Nanobody designs against an enoyl-CoA hydratase/isomerase family protein

The target is an enoyl-CoA hydratase/isomerase family protein from Actinomycetes: MRVETGTDPELAVVTINHPPLNLYDRDLHTALLEAVTALETQRPRGALFRAEGKVVSGGVDVRDAFLPLAQNSDVEAGRRYFAELVELGERVHLLPFPTVFAAHGLTLTWAFELALACDLIVAGESASFGLIEATVGLTPAMGGTQRLAERVGQGRAKYFVMTAGRFGAAEMERWGAVDRMVPDDEVDATSRELARSLAAGPTRAHAATKEILRELAVGGLGEANAHTAEIAGALFGTEDLRGAMESFVEQGHGKATFRGR

The starting nanobody, numbered sequentially along its chain: EVQLVESGGGLVQPGGSLRLSCAASGFTFSDYFMSWVRQAPGKGLEWVADIFFDDDLSYYVDSVKGRFTISRDNAKKSLYLQMNSLRAEDTAVYYCARALAPPPFWGGFDHRGQGTLVTVSS

Predicted complex (target, then binder):
């Protein structure tokens, strides 16, 4: 897994590349931690998460991750490991800029939990998704269950997780778990353009939107309403808002440019 | 309806060879990982081999490495297991299975066939 900015320094691209099938193991866990730390440090104005290979991920390498813990009945080590995974998912969710996940193919377990921690998911028509931990007596433990429920409701989330099935991109878009489904050969271009467009936008305003929605998730509509005026009002101190208002007065609608400040 | 039908089992002497076949129907075969699992008399299921989509990437339990070869033909919707240098310990009912996840495989399959018996005996 690597983080790069290419020719657009405002957009970070996180590439999952752990052949043959991007299975989650200790090395990928370390690389994900480093990638998230790099995003928090670099503070781009947007990020695109993507994968190389035939699939996004075939899931977890259970012989590396889970089997030793199960054979020793090591509950406390298991708790510590899952606490790290929950924290990583939360750190992605809390990034103060837009995140887009490109699902070009099969997206299982940790990879779908990572996608659900991102703001938007773009999927290819042939992509499919699953949280299949129940087949080994486990439950998703990176935050995916609760984030799926926020997108599609608890009933569909329970069905998805407890039946441990594979679900296609069309169904996931219909449910509202996937935000855009496109032809397979358009996934890379569509996801890059969406991420680039968001990264060129008013970063502080996007972060405020994410913060308001976090308040809704934590404390409900009343709590979110109680904090909205402060969160939104702070945007009047930003260069982006001032610049956009000046642009409107001088040039009319749709001419503003943004700097993320 | 998902169907998996194994064939090719039988009685063979130690050191001999057999080739198992599995005919698949009722699903898009090329979209799934496929497995062979086996059950020795009086024992639980043991995973034997997996094969990934259409690129022949495969993985084996240590006890069969170098002796068994898993393969697939996506056009024929067929899975195969070539078993060479057979030992008495290989005596089992062999099942073709549709795997939910790739190796390491921990019982995450949703369908298996009825099985075909392999007996390795003098």
């Amino acid at each position: 897994m690597r983080v790069e900015t290419g020719t657009d320094p405002e957009l970070a691209v996180v590439t999952i590349n752990h052949p043959p099938l991007n299975l989650y193991d200790r090395d990928l866990h370390t690389a994900l931690l480093e990638a998230v730390t790099a995003l928090e440090t670099q503070r781009p104005r947007g990020a695109l998460f993507r994968a190389e290979g035939k699939v996004v991920s075939g899931g977890v390498d259970v012989r590396d991750a889970f089997l030793p813990l199960a054979q020793n009945s090591d509950v406390e080590a298991g708790r510590r490991y899952f606490a790290e995974l929950v924290e990583l998912g939360e750190r992605v969710h809390l990034l103060p800029f837009p995140t887009v996940f490109a699902a070009h193919g099969l997206t299982l377990t940790w990879a779908f939990e990572l996608a659900l921690a991102c703001d938007l998911i773009v999927a290819g028509e042939s992509a499919s998704f699953g949280l299949i931990e129940a087949t080994v007596g486990l439950t998703p433990a990176m935050g995916g269950t609760q984030r799926l429920a926020e997108r599609v409701g608890q009933g569909r989330a329970k069905y998805f997780v407890m039946t441990a099935g594979r679900f296609g991109a069309a169904e996931m878009e219909r449910w509202g778990a996937v935000d855009r489904m496109v032809p397979d050969d358009e996934v890379d271009a569509t996801s890059r353009e969406l991420a680039r467009s968001l990264a060129a936008g008013p970063t502080r305003a996007h972060a405020a939107t994410k913060e308001i929605l976090r308040e809704l998730a934590v404390g409900g509509l009343g709590e979110a309403n109680a904090h909205t005026a402060e969160i939104a009002g702070a945007l009047f101190g930003t260069e982006d808002l001032r610049g956009a208002m000046e642009s409107f007065v001088e040039q009319g609608h749709g001419k503003a440019t943004f700097r993320g400040r | 309806e998902v169907q998996l039908v194994e064939s090719g089992g039988g009685l063979v002497q130690p050191g001999g060879s057999l080739r198992l076949s599995c005919a698949a129907s009722g699903f898009t075969f090329s979209d799934y990982f496929m497995s062979w699992v086996r059950q020795a008399p009086g024992k639980g299921l043991e995973w034997v081999a997996d094969i990934f989509f259409d690129d022949d990437l495969s993985y084996y339990v240590d006890s069969v490495k170098g002796r068994f070869t898993i393969s697939r033909d996506n056009a024929k919707k067929s899975l195969y297991l070539q078993m060479n240098s057979l030992r008495a310990e290989d005596t089992a009912v062999y099942y073709c299975a549709r795997a939910l996840a790739p190796p390491p495989f921990w019982g995450g399959f949703d369908h298996r066939g009825q099985g075909t018996l392999v007996t390795v005996s003098s």

All structures and binding effects described here are computed, and none has been measured.

The first design, F53->L in the binder's CDR2, is predicted to impair binding. F53 rests against target V55, and with leucine the nanobody has no reliable placement, so the ring may provide surface that the smaller side chain cannot.

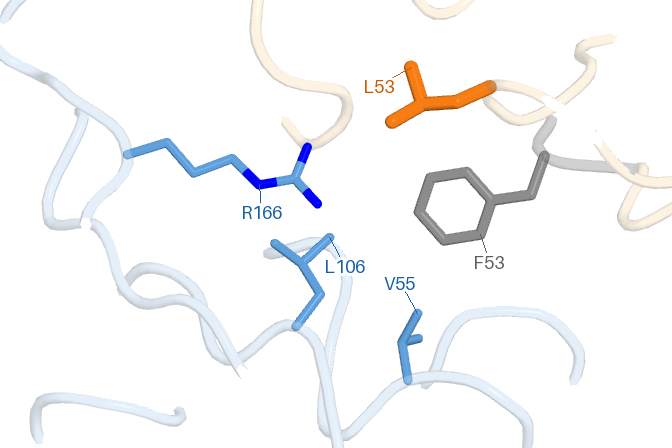
F53->L near target V55, L106 and R166, with the old side chain gray, the new one orange and target residues blue. These views use one predicted model apiece and draw its polar contacts as dashes; the discussion ignores those that don't recur across predictions.

With W106->A in CDR3 of the starting design, the modelled interaction gets weaker. The tryptophan lies against target V62 and V136. The variant's position is uncertain, but a methyl group is probably too small to cover these valines.

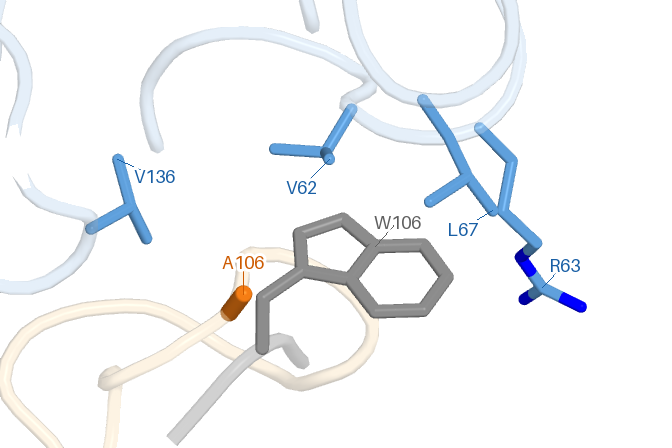
W106->A near target V62, R63, L67 and V136.

Changing F33->W in CDR1 is predicted to impair binding. Binder F33 meets target L21 and L106. No clear binding mode emerges with tryptophan, whose larger ring may fit poorly against the two leucines.

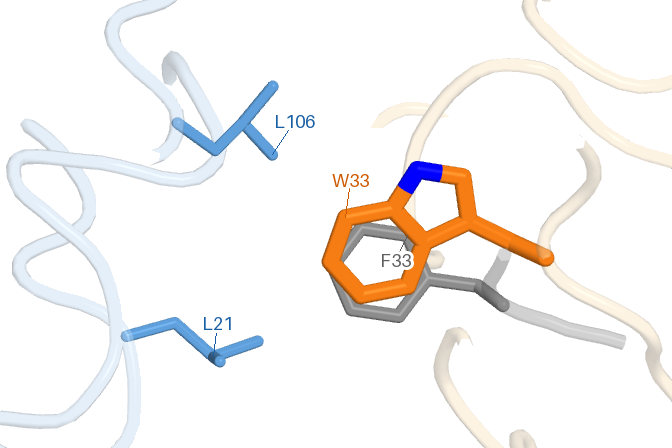
F33->W beside target L21 and L106.

Y59->W in CDR2 makes the modelled interaction stronger. The tyrosine has no consistent target contact, whereas tryptophan reaches target P20 and L21, plausibly burying their nonpolar surface under its broader ring. Binder D56 also gains a salt bridge to target K54. This becomes the best design so far, and W59 is carried forward.

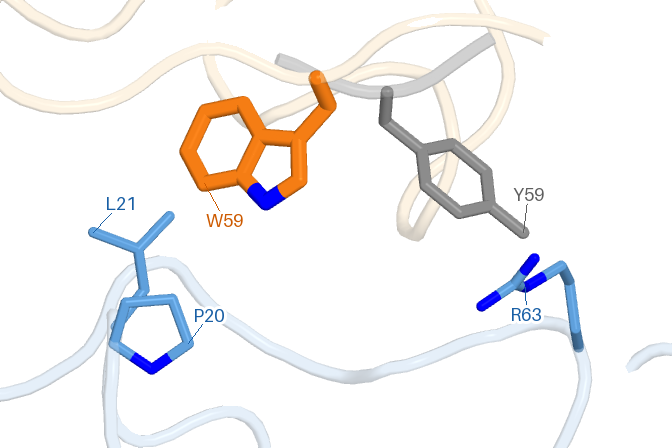
Y59->W near target P20, L21 and R63.

Combining W59->Y with A101->G in CDR3 is predicted to impair binding greatly. The reversion removes the indole from target P20 and L21, while A101 only grazes target G58, L108 and I132. Glycine might also loosen the loop, but the variant cannot be placed well enough to tell.

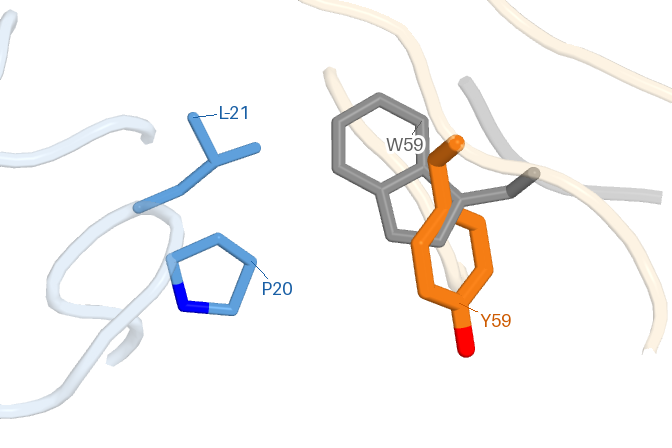
W59->Y beside target P20 and L21.

When Y32->F in CDR1 is paired with D54->N in CDR2, the modelled interaction gets much weaker. Binder Y32 only brushes target R166, but binder D54 forms a salt bridge with target K54. Losing that charge is a plausible cause, although the new arrangement is uncertain and neither change is tested alone.

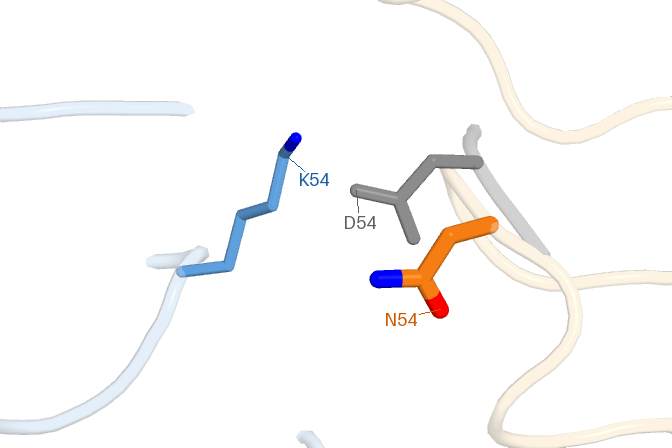
Binder D54->N beside target K54.

A design with L100->K and W106->I, both in CDR3, is predicted to impair binding severely. In the best design so far, L100 contacts target I132, while W106 nestles among target V60, V62, F66, T109, I132, E133 and V136 and hydrogen bonds to T135. The variant finds no settled position. Both the added charge and the lost indole could suit this largely nonpolar site poorly.

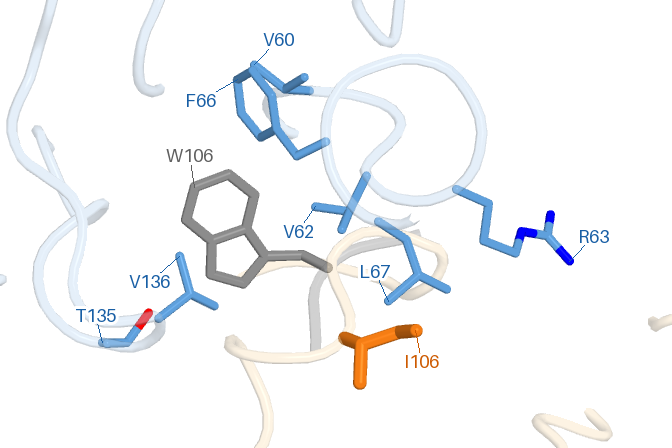
W106->I among target V60, V62, F66, T135 and V136.

With L100->I alone, the modelled interaction gets weaker. Isoleucine still meets target I132, and binder F105 gains contact with target V62, but binder W106 loses its packing against target V62, T109 and I132. Branching closer to the backbone may shift the loop enough to unseat the tryptophan.

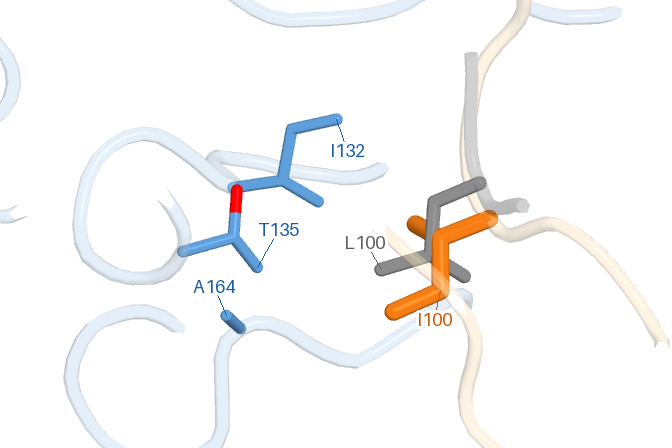
L100->I near target I132, T135 and A164.

Together, F105->L and W106->R in CDR3 make the modelled interaction far weaker. F105 lies against target L23 and D61 and shares a backbone hydrogen bond with target V62. The new contacts are unresolved, but the pair removes two aromatic side chains and brings a charge to a mostly hydrophobic patch, and either could be costly.

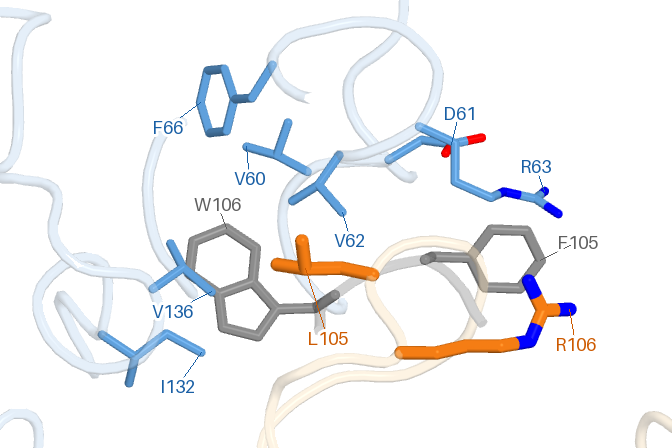
F105->L and W106->R laid onto the earlier design's pose, near target V60, D61, V62, F66 and V136.

Pairing F52->Q in CDR2 with W106->H is predicted to impair binding sharply. Binder F52 sits against target L21, K54 and V55. Both replacements are more polar and probably cover nonpolar surface less well, though the model offers no dependable arrangement and their effects cannot be separated.

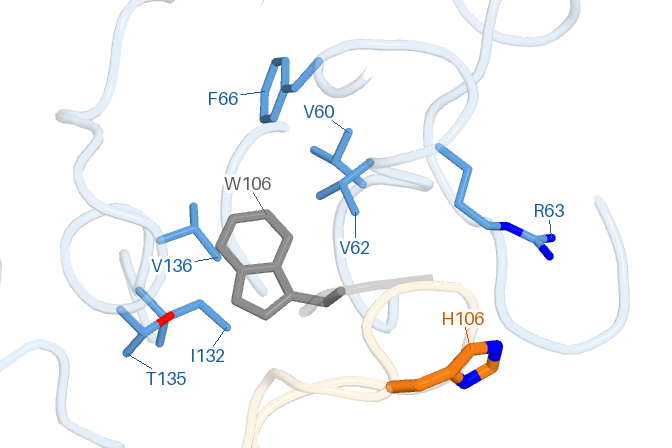
W106->H laid onto the earlier design's pose, near target V60, V62, F66, I132 and V136.

With D31->G in CDR1 and D56->S in CDR2, the modelled interaction gets stronger. G31 keeps the backbone hydrogen bond to target R166, which needs no side chain. S56 gives up the salt bridge to target K54 and only skims it, so the contacts do not explain the gain. Both changes are kept in the best design so far.

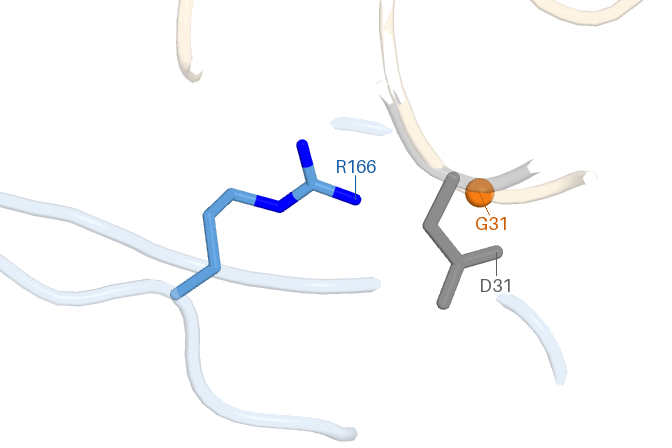
D31->G beside target R166.

L100->K, now on its own, is predicted to impair binding greatly. Leucine rests on target I132 and R166, whereas lysine makes only glancing contact with target I132, T135, T163 and A164. The hydrogen bonds from binder F105 to target V62 and from binder W106 to target T135 also disappear. A positive charge may be unwelcome between an isoleucine and an arginine, disturbing the rest of CDR3.

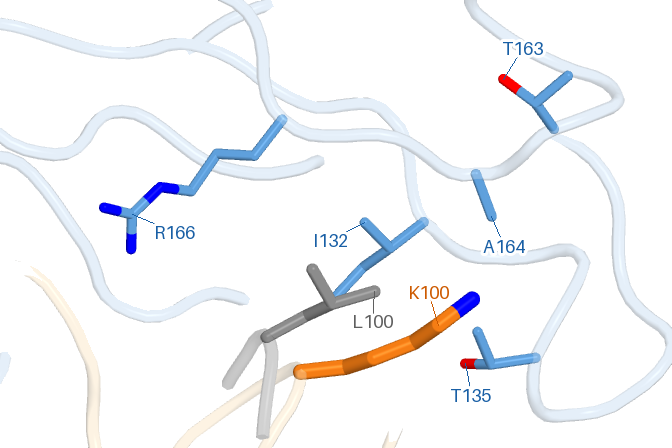
L100->K near target I132, T135, T163, A164 and R166.

The CDR1 pair Y32->L and F33->D leaves the modelled interaction much weaker, with no trustworthy placement. Y32 hardly reaches target R166, while F33 covers target L21 and L106. A carboxylate facing those leucines is the likelier problem, but this design does not isolate it.

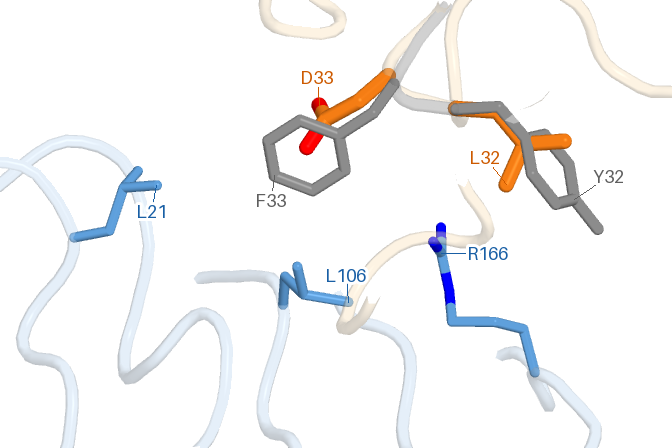
Y32->L and F33->D laid onto the earlier design's pose, near target L21, L106 and R166.

F52->Y is predicted to impair binding severely, although it adds only a hydroxyl. The ring keeps target L21 and K54 but loses V55, and neighbouring binder F53 comes away from target L106. There may be little room for a polar group at the ring's tip.

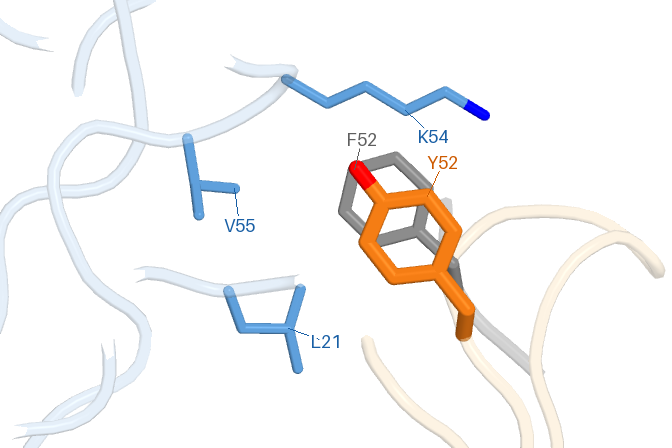
F52->Y beside target L21, K54 and V55.

After L100->W, the modelled interaction gets far weaker. Tryptophan keeps target I132 and exchanges target R166 for T135, which hardly explains so large a loss. Taken with isoleucine and lysine, it suggests that this position depends on leucine's shape as well as its hydrophobicity.

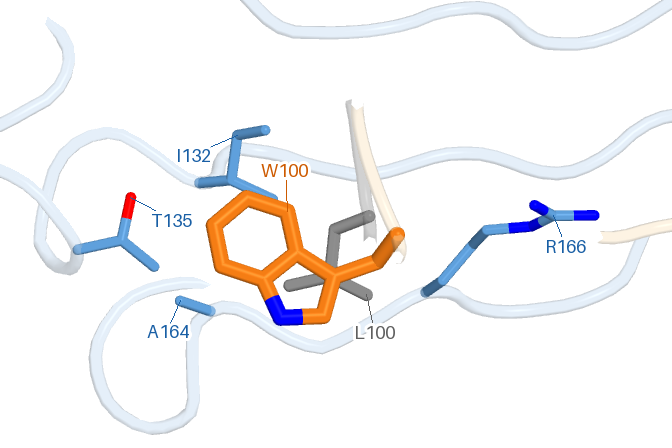
L100->W near target I132, T135, A164 and R166.

Changing P104->K in CDR3 is predicted to improve binding. Proline only brushes target R63, and lysine puts a like charge near that arginine, while binder F105 loses its contact with it. These contacts do not account for the gain, though removing proline may let the backbone relax. K104 joins the best design so far.

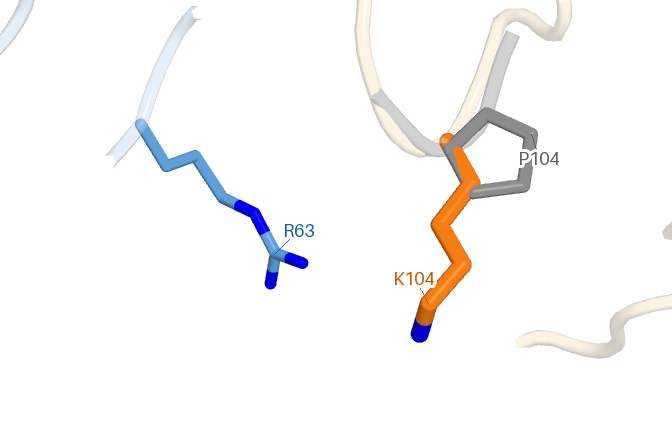
P104->K beside target R63.

With Y32->H and W106->Y, the modelled interaction gets weaker. H32, like Y32, scarcely meets target R166. Y106 retains target V60, V62, T109, I132 and V136, but loses F66, E133 and the hydrogen bond to T135. Tyrosine seems to replace the indole only in part, although the histidine may share in the loss.

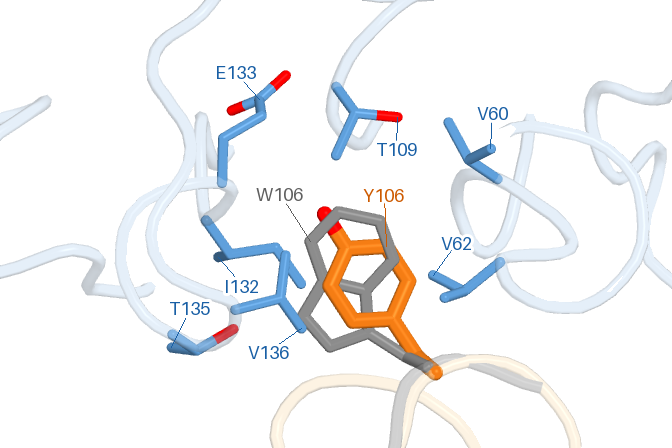
W106->Y among target V60, V62, T109, I132, E133, T135 and V136.

The best design overall carries D31->G, D56->S, Y59->W and P104->K. Its modelled interaction is far stronger than that of the starting design, and its interface is predicted with moderate confidence.

Its sequence: EVQLVESGGGLVQPGGSLRLSCAASGFTFSGYFMSWVRQAPGKGLEWVADIFFDDSLSWYVDSVKGRFTISRDNAKKSLYLQMNSLRAEDTAVYYCARALAPPKFWGGFDHRGQGTLVTVSS

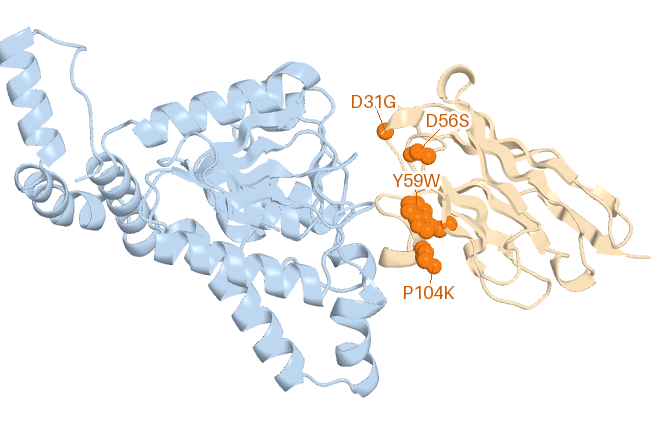
The final complex, with the target pale blue, the binder pale orange and the side chains that differ from the start as orange spheres.

The predictions favor a binder that covers two largely nonpolar areas of this target with closely fitting side chains. Around target P20, L21, V55 and L106, that means phenylalanines at binder positions 33, 52 and 53 and tryptophan at 59, supported by binder L57 and P102. Around target V60, V62, F66, I132 and V136, it means binder W106, which supplies both a broad ring and a hydrogen bond to target T135, flanked by binder L100 and F105.

Among the polar contacts, the predictions favor glycine at binder position 31 together with serine at 56, and lysine at 104, for reasons the contacts leave open. Keeping binder D54 also looks preferable, though it is changed only as part of a pair. The changes to avoid are shrinking W106 or F53, enlarging F33, reshaping L100, and bringing charged or polar groups into the nonpolar contacts, even a single hydroxyl at binder position 52.